Engineer: How does a small helical binder grip a surface where oily and aromatic side chains lie among arginines? The target is Endonuclease V from Acetobacteraceae, possibly one domain of it: MAERVETADRLLDITTLGGADVSASRFDPTRRVWAALVTLDAATLTPIETTTESCLARFPYIPGYLGFREAPALLAAWHRLAQKPDLLFVDGQGIAHPRRMGIASHLGVLLDIPTIGVAKSRLVGEVQGERVMLHGEAVAALITLRPRANPLHISPGHRISLDTAIAWVRRTATGHRLPAPTRAAHIAAGALRRGELDRAAPEAP

The starting minibinder has 71 residues: MELKKYKKKLKKKYKEIKEHFKEIFKEILKRAKEKGKDEEVKQVKKIFKLYFKFLEEEFKEGMKELKEKYR

In silico complex, binder last:
């Protein structure tokens, strides 16, 4: 699977951006996941559409399986989008992963689209300047979009180079820690979680 | 802890999870068919096949890693 990940640029006419996030409550005994996708106009960064899905994360802890818990909910939300994005920002790692298959790379390969991993912490590699190095490769970059916030770890997911991913993250900055696409998805996933914990009312497909 | 018993328990749980995800993908496929978009139906089937191929490969690797850990 990792051998299918491409880190050379294959980005065509980017007019619609996407953001993907999965929320989970550390106090939820059901281990539910709440997935959100938001599409945005690439020029204005205004939201176009939000789709959401929740499901039980019943996957046992086995090394190498963690990304599979989140993908089905995100795929269900993806298929409900009226217009698919040209570039997807995913809350999580891309190639900066022990098997070069973080959730952003996972989704990029499955959906056959360019993806960027926007992670909140380092998973692998060693920091050298503003880069995270693993086996002589720069697999991520440290980016701070808001002064005094913790840096983001930006990694290629699929069909994008690290430098192009950095450029898109900076282009979509909004004065918050997260770039516009993943910030929008984060808000939507949190709202879904709070709504379901307060009441049982997810929309039927 | 008996490795054989632990492996049997995880395999049963994996099967349950696999069936749960099959229901999710059946619903995605149904929606694609109702839209009448043949290309989307083909893509959903391709994604479904690829997802479960990767899931099975990762489960097999995870079991090997656990076996080595408890040797």
């Amino acid at each position: 699977m990792a051998e299918r990940v491409e880190t050379a640029d294959r980005l065509l006419d980017i007019t619609t951006l996407g953001g993907a996030d999965v929320s989970a409550s550390r106090f939820d005994p059901t281990r539910r996941v709440w997935a959100a996708l938001v599409t945005l106009d690439a020029a204005t960064l205004t939201p176009i559409e939000t789709t959401t899905e929740s499901c039980l994360a019943r996957f046992p802890y086995i090394p190498g399986y963690l990304g599979f818990r989140e993908a089905p909910a995100l795929l269900a939300a993806w298929h409900r989008l009226a217009q698919k994005p040209d570039l997807l920002f995913v809350d999580g790692q891309g190639i900066a992963h022990p098997r070069r298959m973080g959730i952003a790379s996972h989704l990029g390969v499955l959906l056959d689209i360019p993806t960027i991993g926007v992670a909140k912490s380092r998973l692998v590699g060693e920091v050298q300047g503003e880069r995270v190095m693993l086996h002589g490769e720069a697999v991520a970059a440290l980016i701070t979009l808001r002064p005094r916030a913790n840096p983001l770890h930006i990694s290629p997911g699929h069909r994008i180079s690290l430098d192009t991913a950095i450029a898109w993250v900076r282009r979509t900055a909004t004065g918050h820690r997260l770039p516009a696409p993943t910030r929008a998805a984060h808000i939507a996933a949190g709202a879904l979680r709070r709504g379901e914990l307060d009441r049982a009312a997810p929309e039927a497909p | 802890m008996e490795l054989k018993k632990y492996k049997k328990k995880l395999k049963k749980k994996y099967k349950e999870i696999k069936e749960h995800f099959k229901e999710i993908f059946k619903e995605i496929l149904k929606r694609a068919k109702e839209k009448g978009k043949d290309e989307e139906v083909k893509q959903v089937k391709k994604i479904f096949k690829l997802y479960f191929k990767f899931l099975e490969e990762e489960f097999k690797e995870g079991m090997k890693e656990l076996k080595e850990k408890y040797r």

Analyst: All structures and effects here are computed predictions, and real binding may differ. The starting design has no reliable placement on the target, so its contacts are unknown.

Engineer: What happens to affinity with phenylalanine in place of the binder's Leu55 and methionine in place of its Phe59?

Analyst: Predicted affinity holds about steady. The placement stays uncertain, and the start remains the running best.

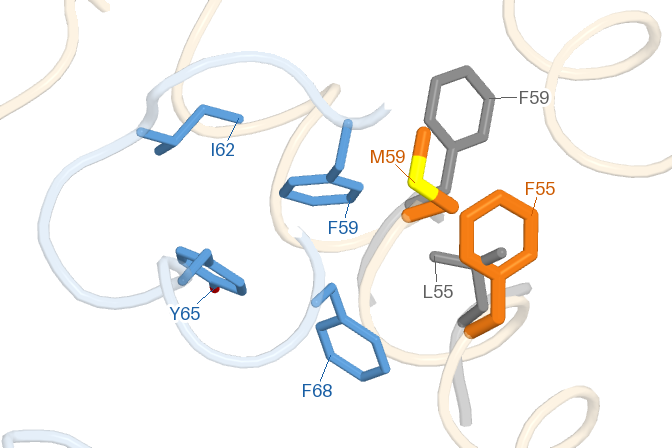
Phenylalanine and methionine at binder positions 55 and 59, old side chains gray and new orange, with target Phe59, Ile62, Tyr65 and Phe68 in blue. In every panel, a dashed line is a polar contact in that particular model; the discussion ignores those that don't recur across predictions.

Engineer: Are phenylalanine in place of Tyr14 and aspartate in place of Glu65 expected to increase affinity?

Analyst: No; little difference is expected. No clear binding mode emerges, and neither is kept.

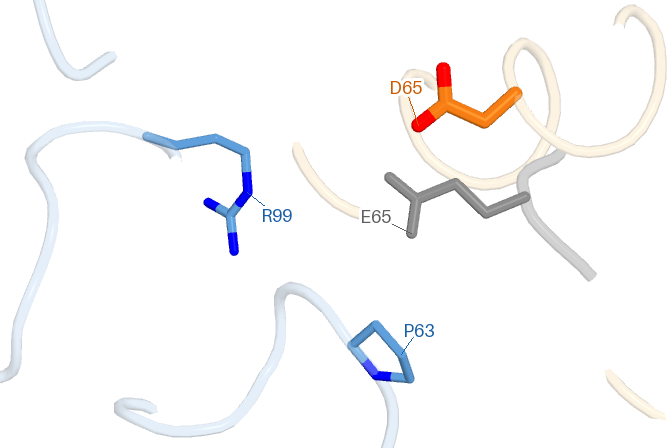
Aspartate at binder position 65, with target Pro63 and Arg99.

Engineer: True or false: phenylalanine in place of Arg31 and histidine in place of Leu50 would favor binding.

Analyst: False; they are predicted to disfavor it, with no dependable contacts to explain why.

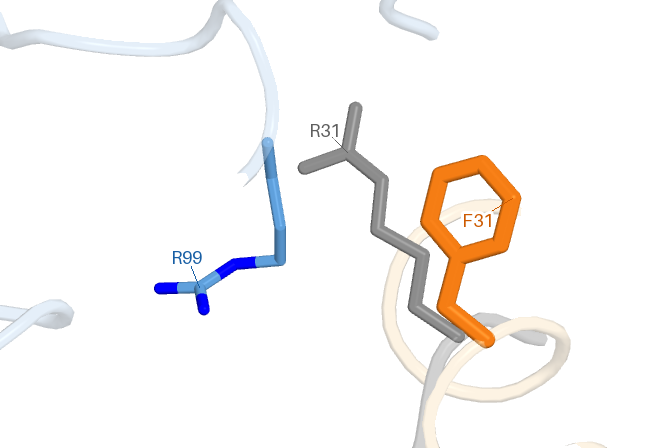
Phenylalanine at binder position 31, the old binder overlaid on the new pose, with target Arg99.

Engineer: What happens with leucine in place of Ile24 and valine in place of Phe25?

Analyst: Predicted affinity falls. The interface is too uncertain to suggest a cause.

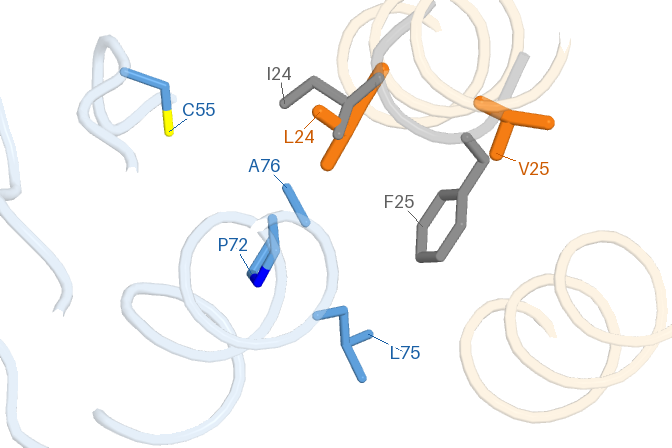
Leucine and valine at binder positions 24 and 25, with target Cys55, Pro72 and Leu75.

Engineer: Should isoleucine in place of Phe25 and phenylalanine in place of Leu55 increase affinity?

Analyst: No; a decrease is expected, again without a trustworthy placement.

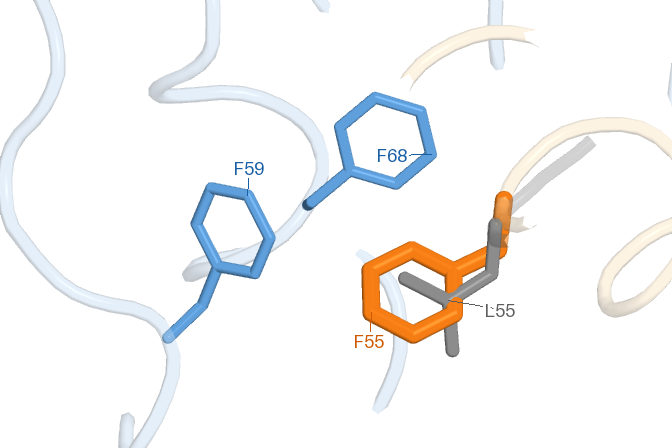
Phenylalanine at binder position 55, with target Phe59 and Phe68.

Engineer: True or false: glutamate in place of Leu50 and isoleucine in place of Tyr51 would favor binding.

Analyst: False; modelled binding weakens, and where the binder sits remains unresolved.

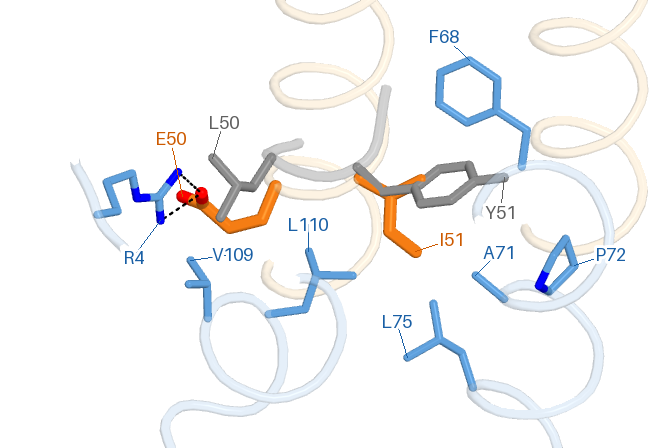
Glutamate and isoleucine at binder positions 50 and 51, with target Arg4, Phe68 and Leu110.

Engineer: What do alanine in place of Glu27 and methionine in place of the binder's Phe59 do?

Analyst: Computed affinity barely moves. Contacts are still undefined, and the start stays the running best.

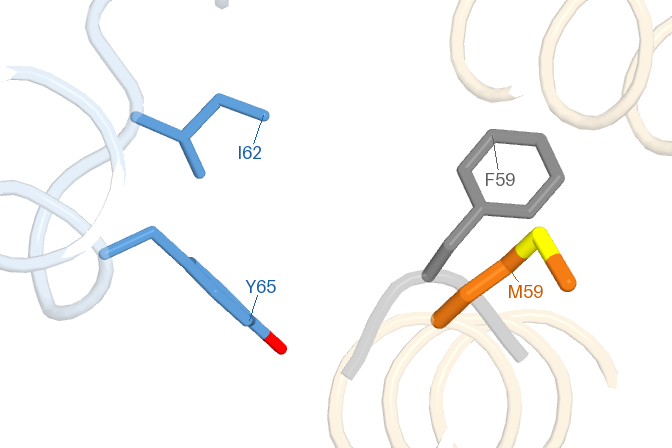
Methionine at binder position 59, with target Ile62 and Tyr65.

Engineer: Is leucine in place of Phe54 expected to increase affinity?

Analyst: Yes, an increase is expected, making this the running best. The binder now has a credible placement, with Leu54 against target Arg4, Phe68 and Leu110. Perhaps leucine fits where the bulkier ring keeps the helix from seating.

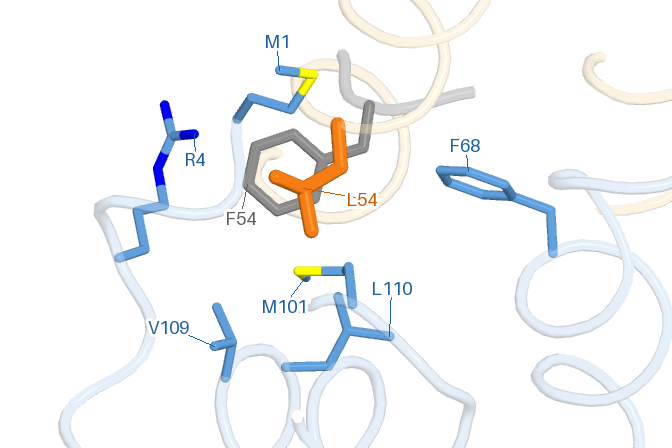
Leucine at binder position 54, with target Arg4, Phe68 and Leu110.

Engineer: Binder Glu56 has no lasting target contact, while Glu61 rests against target Met1 and Arg99. True or false: lysine in place of Glu56 and tyrosine in place of Glu61 would favor binding.

Analyst: True, by prediction, and both carry forward. Lys56 also lacks a steady partner, and Tyr61 lies against target Arg99. Binder Glu65 loses its salt bridge to that arginine, and binder His20 its hydrogen bond to the backbone of target Ala57. An aromatic ring beside arginine may compensate, though neither change is tested alone.

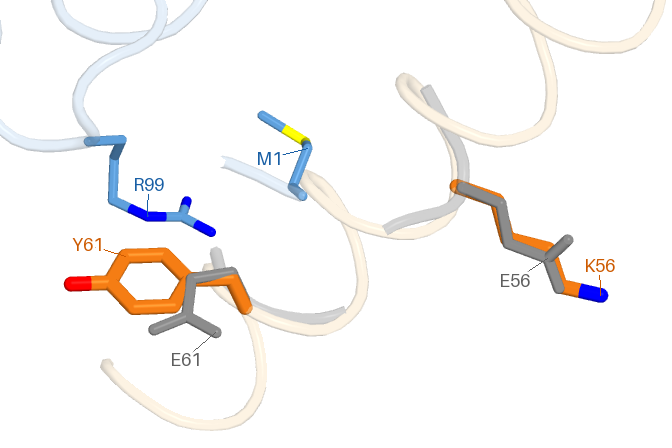
Lysine and tyrosine at binder positions 56 and 61, with target Met1 and Arg99.

Engineer: Binder Lys13 touches target Ile62, and binder His20 hydrogen-bonds to the backbone of target Leu56. What happens with histidine in place of Lys13 and tyrosine in place of His20?

Analyst: Predicted affinity rises, and both are kept. His13 still touches Ile62. Tyr20 spreads over target Leu56, Ala57, Phe59, Arg69 and Pro72, hydrogen-bonding to the Arg69 backbone. The larger ring plausibly fills this patch better, though His13 may contribute.

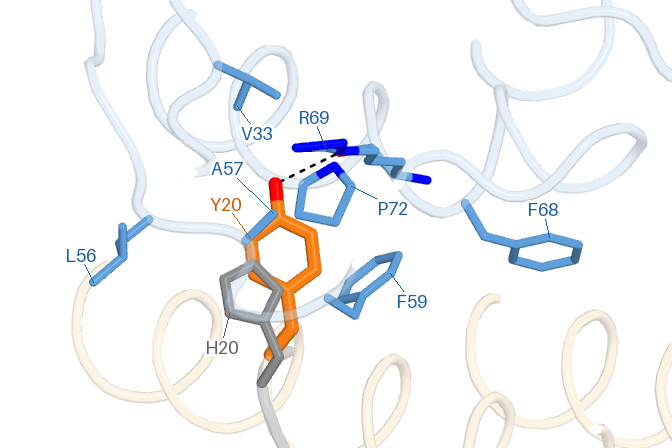
Tyrosine at binder position 20, with target Leu56, Phe59, Arg69 and Pro72.

Engineer: Binder Leu50 meets target Val109 and Leu110, while binder Lys53 sits near the target's similarly charged Arg4. Should phenylalanine in place of Leu50 and glutamate in place of Lys53 increase affinity?

Analyst: No; a large decrease is expected, so neither stays. Glu53 forms a salt bridge with Arg4, and binder Glu58 gains contact with target Arg99. But Phe50 trades Val109 for Arg4, binder Leu54 loses Arg4, and binder Arg31 loses target Arg80. The ring may crowd the interface, outweighing the better charge pairing.

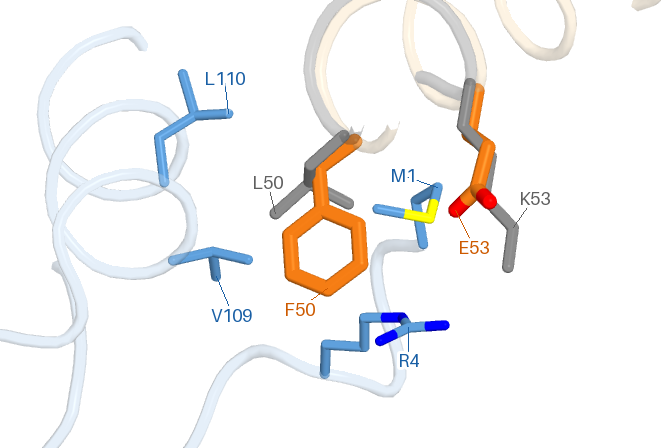
Phenylalanine and glutamate at binder positions 50 and 53, with target Arg4, Val109 and Leu110.

Engineer: Binder Tyr51 touches target Phe68, Pro72 and Leu110 and hydrogen-bonds to the Phe68 backbone; binder Phe52 has no steady partner. True or false: histidine in place of Tyr51 and asparagine in place of Phe52 would favor binding.

Analyst: True, as modelled, and both join the running best. His51 keeps only the packing against Phe68 and Leu110, and Asn52 makes no lasting contact. The contacts don't explain this gain.

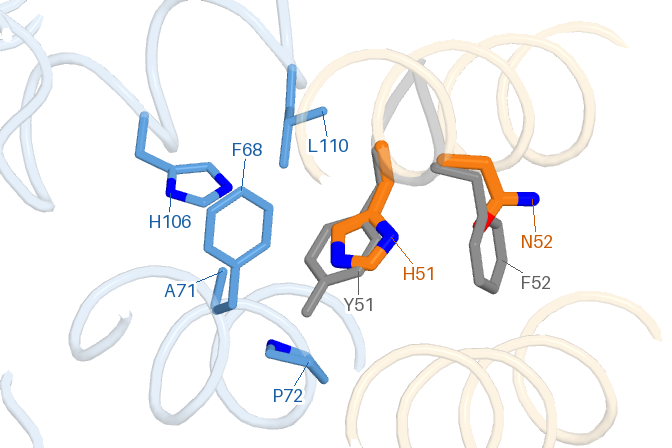
Histidine and asparagine at binder positions 51 and 52, with target Phe68, Pro72 and Leu110.

Engineer: Binder Glu16 leans on target Phe59, and binder Leu50 now on target Arg4, Val109 and Leu110. What happens with tyrosine in place of Glu16 and alanine in place of Leu50?

Analyst: Predicted affinity falls sharply, and both are dropped. Tyr16 adds target Arg58, but Ala50 only grazes Leu110. Binder Ile47 loses Leu110, and binder Leu54 loses Arg4. Alanine probably leaves this hydrophobic patch underfilled, although Tyr16 could share the blame.

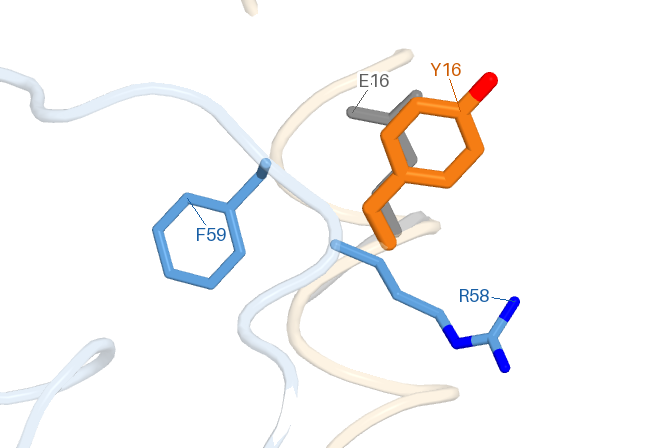
Tyrosine at binder position 16, with target Arg58 and Phe59.

Engineer: Binder Ile28 nestles against target Leu75, Ala76 and His79, and binder Glu40 brushes that histidine. Are histidine in place of Ile28 and leucine in place of Glu40 expected to increase affinity?

Analyst: No; a steep drop is expected, and the running best stands. His28 loses Leu75, while Leu40 hardly reaches His79. Binder Glu16 loses target Phe59, and binder Tyr20 loses target Leu56 and Ala57. A polar ring may suit this oily spot poorly and shift the first helix.

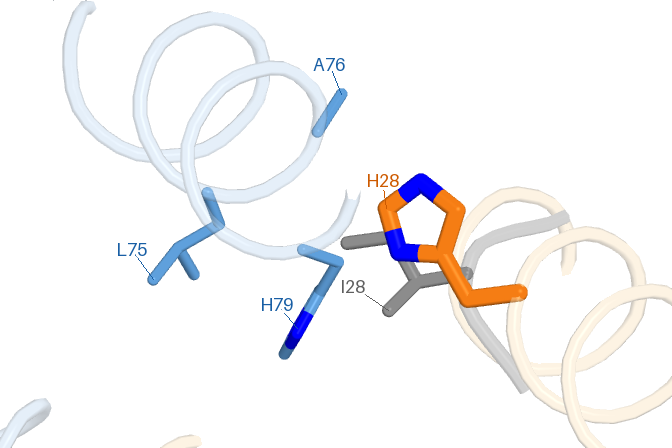
Histidine at binder position 28, with target Leu75, Ala76 and His79.

Engineer: Binder Leu10 contacts target Tyr65, and binder Ile24 contacts target Cys55 and Pro72. True or false: asparagine in place of Leu10 and valine in place of Ile24 would favor binding.

Analyst: True; predicted binding improves, and both carry forward. Asn10 hydrogen-bonds to Tyr65, while Val24 keeps the same partners with less bulk. Either the new bond or an easier fit could be responsible.

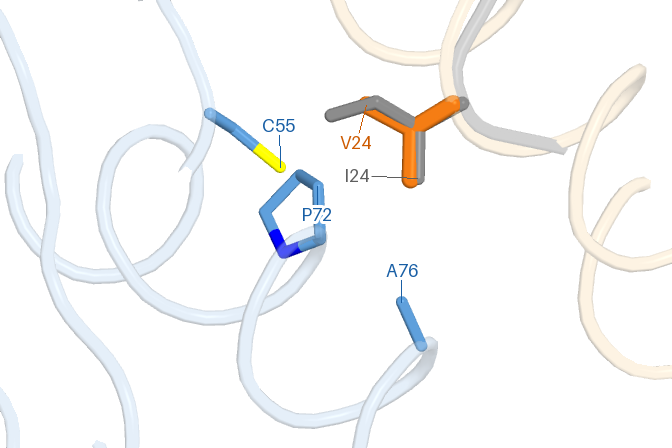
Valine at binder position 24, with target Cys55, Pro72 and Ala76.

Engineer: Binder Ile17 sits on target Phe59 and Tyr65, and binder Val24 on target Cys55 and Pro72. What happens with leucine in place of both Ile17 and Val24?

Analyst: Computed affinity falls steeply, so neither is kept. Leu17 adds target Phe68, but Leu24 loses Cys55. Binder Tyr20 gains target Arg58 while losing Ala57 and its bond to the Arg69 backbone, and binder Glu16 loses target Phe59. Leucine's different branching may displace these neighbors.

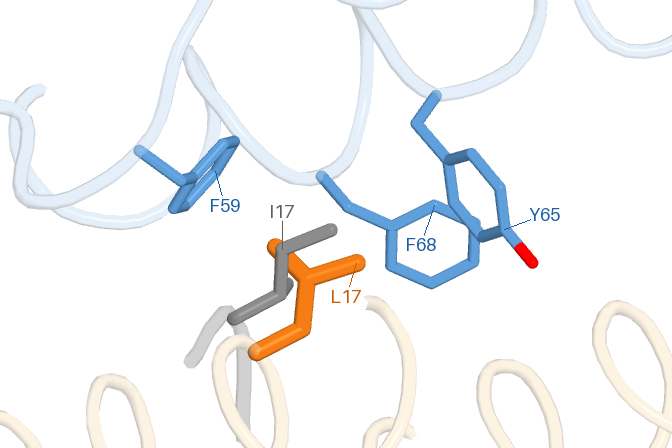
Leucine at binder position 17, with target Phe59, Tyr65 and Phe68.

Engineer: Binder Ile17 still sits on target Phe59 and Tyr65, and Lys37, in the binder's loop, has no regular partner. Should leucine in place of Ile17 and asparagine in place of Lys37 increase affinity?

Analyst: No; about the same affinity is expected, and the running best stands. Leu17 adds target Ile62 and Phe68, while Asn37 gains nothing. Leu17 thus seems tolerated, which points to Leu24 as the likelier problem in the previous trial.

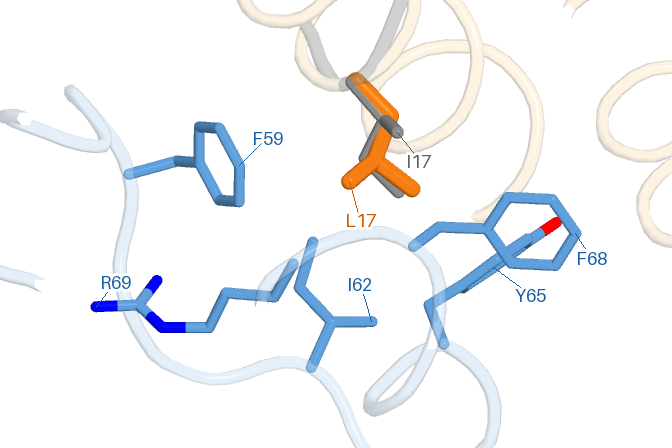
Leucine at binder position 17, with target Phe59, Ile62, Tyr65 and Phe68.

Engineer: Which design is best overall?

Analyst: The one combining Asn10, His13, Tyr20, Val24, His51, Asn52, Leu54, Lys56 and Tyr61. It is predicted to bind far better than the start, through a confidently modelled interface: MELKKYKKKNKKHYKEIKEYFKEVFKEILKRAKEKGKDEEVKQVKKIFKLHNKLLKEEFKYGMKELKEKYR

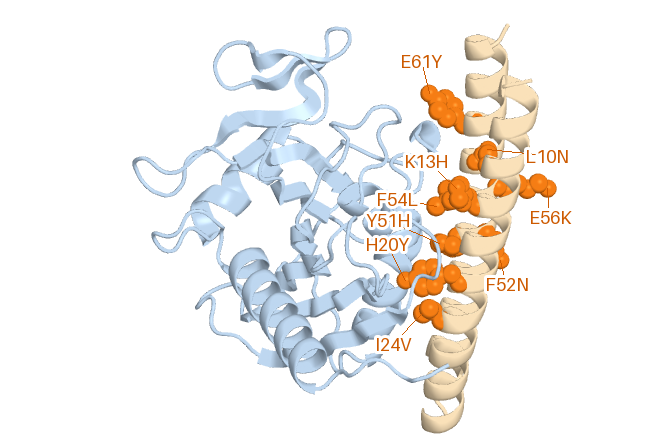
The final complex, target pale blue and binder pale orange, with side chains that differ from the start as orange spheres.

Engineer: What does this target want from a binder?

Analyst: On the binder's first helix, the predictions favor tyrosine at 20, lying between target Phe59 and Pro72 and bonding to the Arg69 backbone. Around it go aliphatic side chains: isoleucine or leucine at 17, a beta-branched residue such as valine at 24, and isoleucine at 28 against target Leu75. Asparagine at 10 offers target Tyr65 a hydrogen bond.

On the second helix, they favor leucines at 50 and 54, with histidine at 51, covering target Phe68, Val109 and Leu110. Binder Glu57 and Glu58 pair with target Arg4 and Arg99 respectively, and binder Tyr61 also rests on Arg99.

They disfavor phenylalanine at 54, the only position changed alone. Less certainly, they disfavor leucine at 24, histidine at 28, and bulky, tiny or polar replacements at 50. An added salt bridge or contact is not expected to rescue a design that disturbs the surrounding packing.